Side-chain changes in a minibinder against a beta-propeller lactonase family protein

The target is a beta-propeller fold lactonase family protein from Micromonosporaceae.

Target sequence: MLYVANRGADTIAVFELTPALRRIAEVPCGGAWPRDLAIANNRIHAANQNSDTVVTFTTGRTPTPTGEVLHTGSPTCVLP

Starting binder sequence: GSETFNVGSPDGSVEPSYDDPDAPGINAVAINLTEEQIIRVMDALIDYARERGVPPSQIRLRVARN

All structures and effects on binding described here come from computation rather than experiment.

1. D22→G/R40→E leaves predicted binding essentially unchanged. Binder loop position 22 only grazes target W33, and helix position 40 only grazes target L21, before and after. Such marginal contact may explain why their charges matter little. The starting sequence remains the working design.

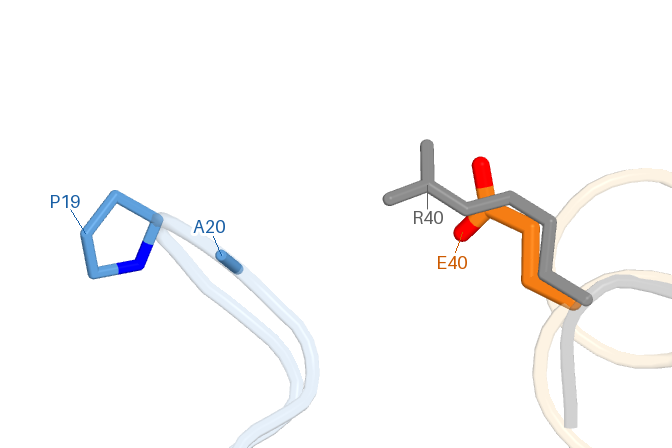
R40→E near target P19 and A20, with the old side chain gray, the new one orange and target residues blue. Each close-up shows one of several predicted models, with close polar atoms joined by dashes; the description keeps to bonds found in a majority of the models.

2. P24→D/Y48→S is expected to reduce affinity and is dropped. On the binder helix, Y48 lies against target V4, N6 and F15 and hydrogen-bonds to N6, whereas the small serine makes no lasting contact. Loop position 24 stays peripheral, but binder D19, D20 and G25 lose their bonds to target R7.

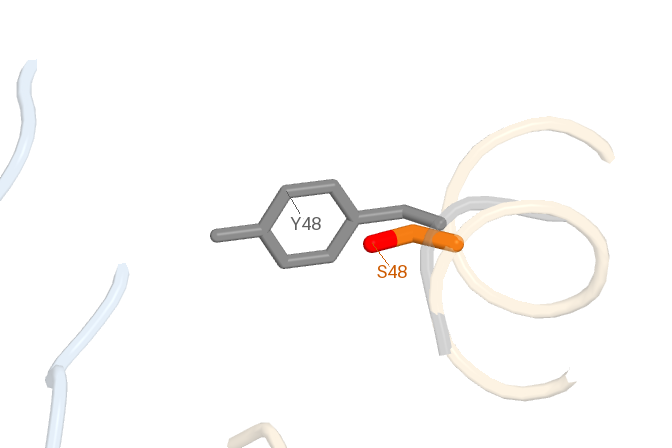
Y48→S, with the old binder overlaid on the new pose and no target residue near enough to draw.

3. A23→D/L61→M comes out behind in the prediction. Binder loop position 23 keeps its backbone hydrogen bond to target R7, but nearby D20 loses its own, perhaps because another carboxylate unsettles this acidic loop. Strand position 61 also gives up a faint contact with target L2.

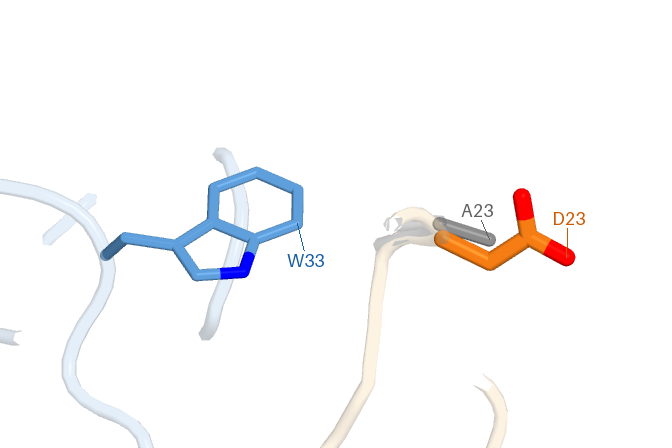
A23→D beside target W33.

4. I26→Y/R62→K is predicted to be tolerated, without a gain, and is not kept. On the binder's second strand, lysine preserves the salt bridge to target D36 and adds a hydrogen bond to the target L37 backbone. On the first strand, Y26 settles against target V4 and N6 while binder Y48 loses N6, so gains and losses may cancel.

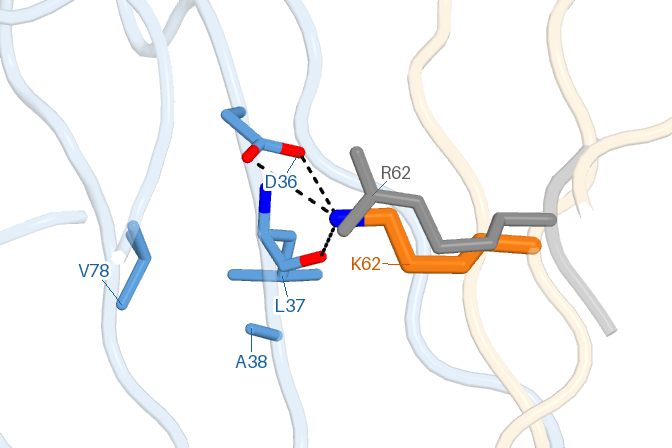
R62→K with target D36, L37, A38 and V78.

5. With P21→I/R52→A, predicted binding is about the same, and the working design stands. The binder loop loses a backbone hydrogen bond to target W33, while the helix sheds a positive charge near target R23. Binder Y48 gains contacts with target A13, R23 and E26, possibly offsetting the loop's loss.

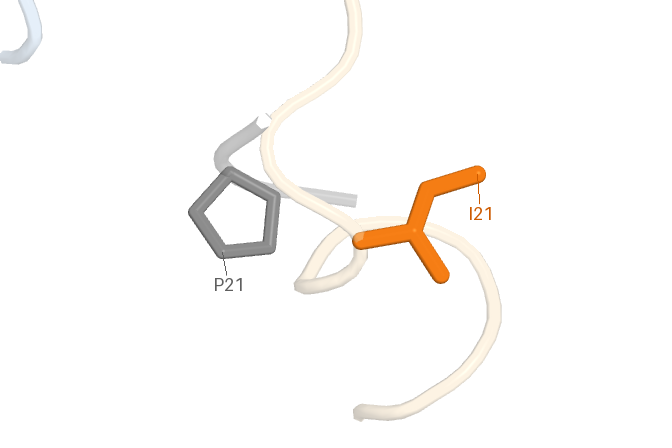
P21→I, with the old binder overlaid on the new pose and no target residue within drawing range.

6. S9→N/N27→R is expected to enhance affinity and becomes the working design. Binder loop position 9 has no stable contact either way. On the first strand, R27 retains hydrogen bonds to the backbones of target A5 and R35, but trades one to target R7 for an approach between like charges. Binder Y48 gains a hydrogen bond to target E26 and loses packing against N6. These contacts do not readily explain the improvement.

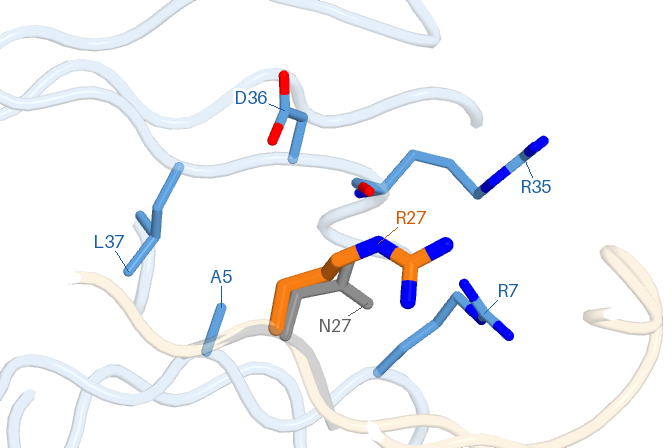
N27→R among target A5, R7, R35, D36 and L37.

7. D22→E/A23→F is predicted to be severely damaging. Both loop positions disengage, and the backbone hydrogen bonds from binder residues 20, 21, 23 and 25 to target R7 or W33 disappear. Bulky phenylalanine may be incompatible with the loop's bound shape, although its effect cannot be separated from that of E22.

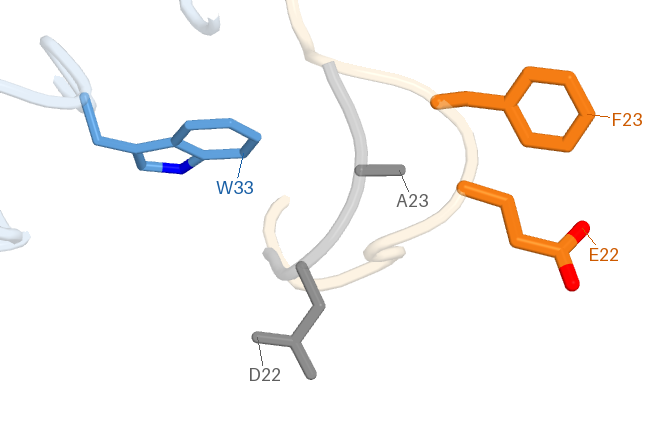
D22→E/A23→F near target W33.

8. G8→L/A64→Q comes out far ahead in the prediction, and both changes are carried forward. Where alanine had no stable contact, Q64 reaches from the binder's second strand to hydrogen-bond with the target I39 backbone and rest against P80. On the helix, E51 gains a salt bridge to target R23, and Y48 packs more widely. Loop position 8 stays unengaged, so the longer, polar glutamine is the likelier contributor, though it is not tested alone.

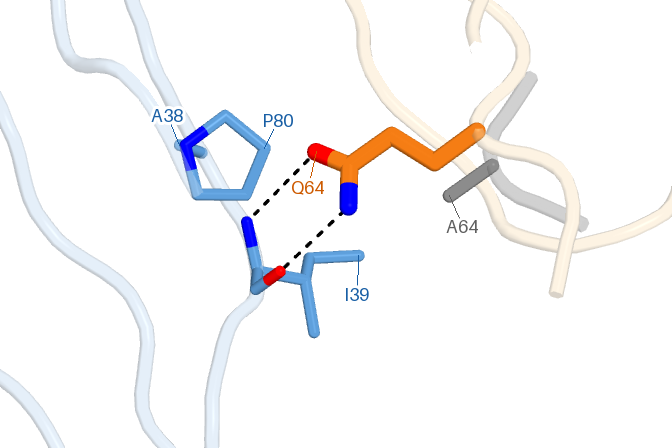
A64→Q with target A38, I39 and P80.

9. For I26→M/R27→W, predicted binding is weaker than for the working design. Both first-strand residues add contact: M26 with target V4, and W27 with target D36 and L37, including a hydrogen bond to D36. Binder Y48 loses its packing against target E26, but the contacts offer no clear reason for the decline.

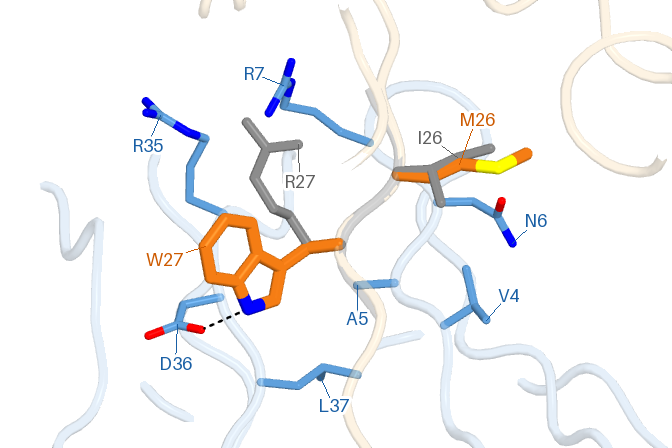
I26→M/R27→W with target V4 to R7 and R35 to L37.

10. I31→K/Y48→E leaves predicted binding roughly unchanged and is not adopted. Binder strand residue K31 still lies against target I39, presumably through its aliphatic stem. E48 loses most of the tyrosine's contacts but keeps target F15 and forms a salt bridge with target R23, while binder R52 takes over the hydrogen bond to target N6. Polar pairing may compensate for the missing ring.

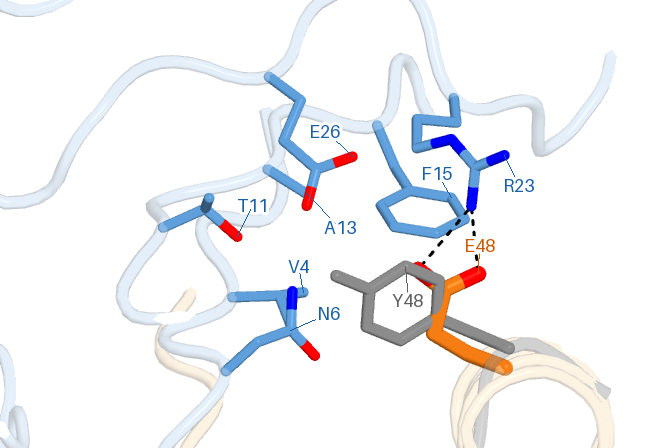
Y48→E facing target V4, N6, F15, R23 and E26.

11. P24→Y/Y48→I reduces predicted binding, despite new packing of binder loop residue Y24 against target G8 and W33. Like E48, I48 retains target F15, but it cannot pair with target R23, which also loses its salt bridge to binder E51. Position 48 may need a long side chain with a polar tip. However, both the serine and isoleucine variants also remove P24, which could instead be responsible.

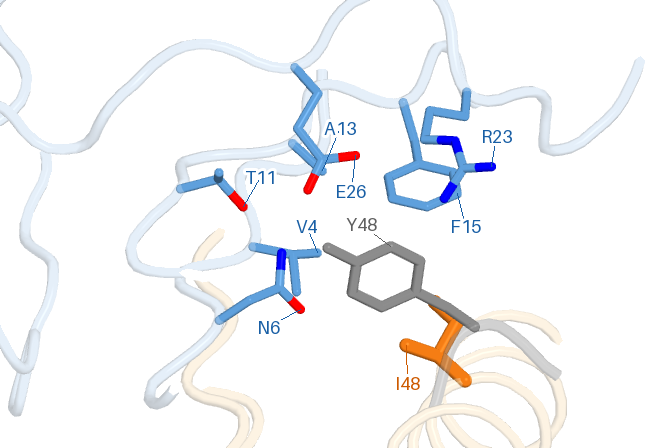
Y48→I facing target V4, N6, F15, R23 and E26.

12. A30→L/E51→Q falls far behind in the prediction. Neutral Q51 on the binder helix loses the salt bridge to target R23. Strand residue L30 still meets target L2, but binder A28 and L45 lose target V4, and V41 loses target L21. The larger leucine may wedge this hydrophobic layer apart.

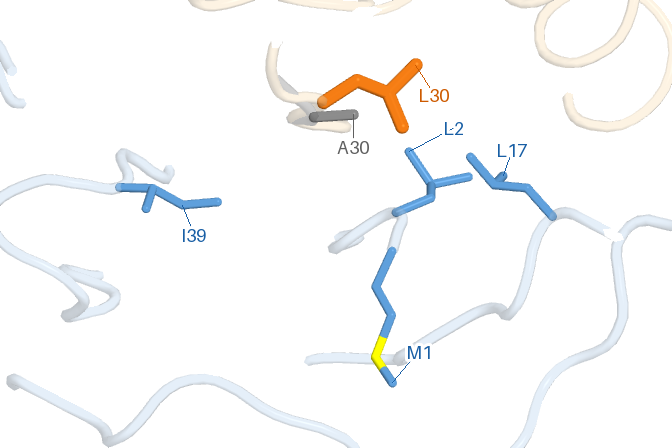
A30→L among target M1, L2, L17 and I39.

13. A28→V/R62→T is expected to reduce affinity. On the binder's second strand, short, neutral threonine loses both the salt bridge to target D36 and the hydrogen bond to the L37 backbone. First-strand V28 reaches target L2 as well as V4, yet binder V41, L45 and Y48 each lose packing. Lost charge pairing and crowding are both plausible causes.

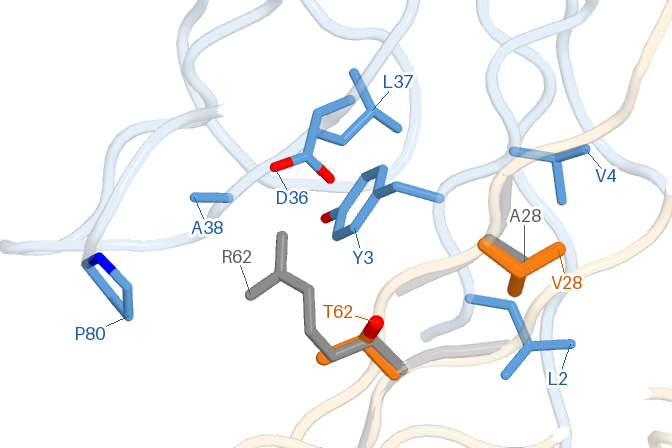
A28→V/R62→T with target L2 to V4, D36 to A38 and P80.

14. With binder changes N6→R/R52→D, predicted binding is stronger, and this variant becomes the working design. Helix residue R52 had paired with target E26 but sat near the like charge of target R23. D52 instead hydrogen-bonds to target N6, and binder L45 gains contact with target L2. Relief of repulsion may help, though the alanine in variant 5 brought no net gain. Binder loop position 6 has no stable contact, but a contribution cannot be excluded.

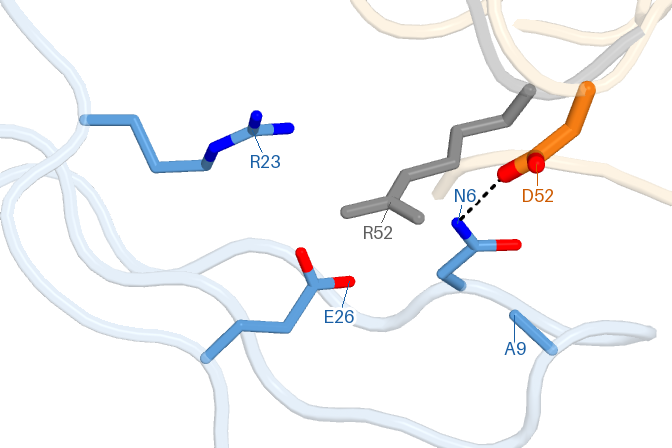
R52→D with target N6, A9, R23 and E26.

15. A30→R/E51→D is predicted to be highly damaging. No reliable bound arrangement emerges, so new contacts cannot be assigned. Arginine may not fit where binder A30 met target L2, and aspartate may be too short to replace E51 opposite target R23. As in variant 12, the two positions change together, leaving their roles unresolved.

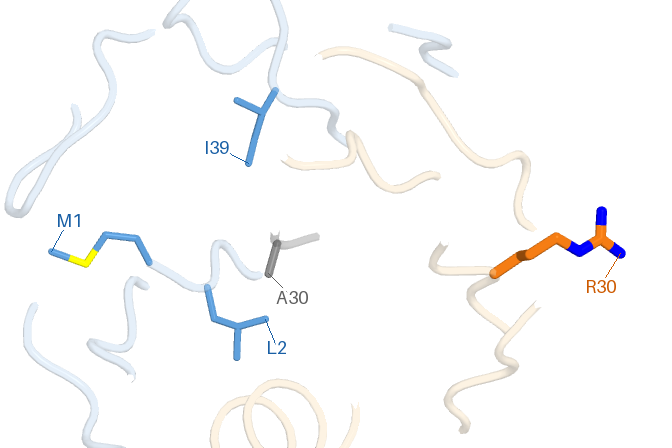
A30→R overlaid on the earlier design's pose, with target M1, L2 and I39.

16. For G25→H/L33→M, predicted binding is much weaker, and the binder cannot be placed with confidence. Binder G25, on the first strand, had shared a main-chain hydrogen bond with target R7, while loop residue L33 rested on target L17. Glycine's small size or backbone freedom may be needed here, but no new contacts are available to confirm this.

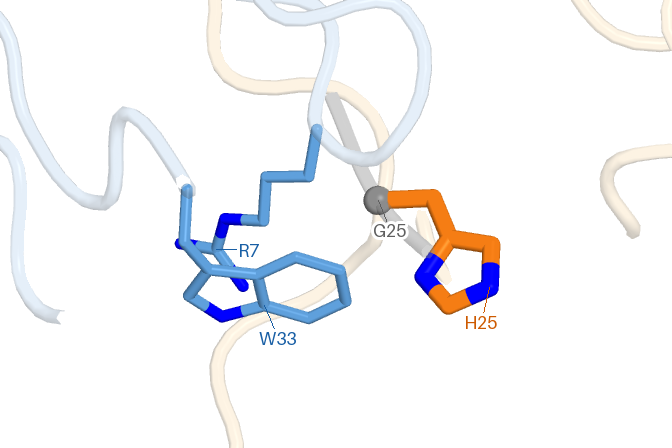
G25→H near target R7 and W33.

The best design is variant 14, which carries N6→R/G8→L/S9→N/N27→R/R52→D/A64→Q. Its predicted binding is far stronger than that of the starting design, and its interface is modelled with confidence.

Final binder sequence: GSETFRVLNPDGSVEPSYDDPDAPGIRAVAINLTEEQIIRVMDALIDYAREDGVPPSQIRLRVQRN

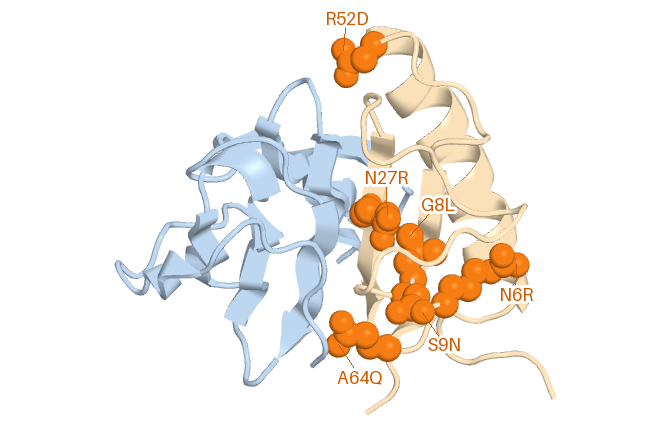
The final complex, with the target pale blue, the binder pale orange and side chains that differ from the start as orange spheres.

The predictions favor a binder strand whose backbone pairs, at G25, R27 and V29, with target R7, A5 and Y3. Small A28 and A30, together with hydrophobic helix residues V41, A44 and L45, cover target L2, V4 and L21, while V29 and I31 meet target I39. The loop spanning binder residues 19 to 24 holds target R7 and W33, largely through its backbone.

Around this core, the favored side chains are polar: a positive residue at binder position 62 for target D36, glutamine at 64 for the target I39 backbone, glutamate at 51 for target R23 and aspartate at 52 for target N6. At binder position 48, tyrosine makes the broadest contact, with glutamate a tolerated alternative.

The predictions argue against larger residues at binder positions 23, 25, 28 and 30, replacing P24, and giving up the salt bridges at 51 and 62. Because every variant pairs two changes, each of these preferences remains an inference.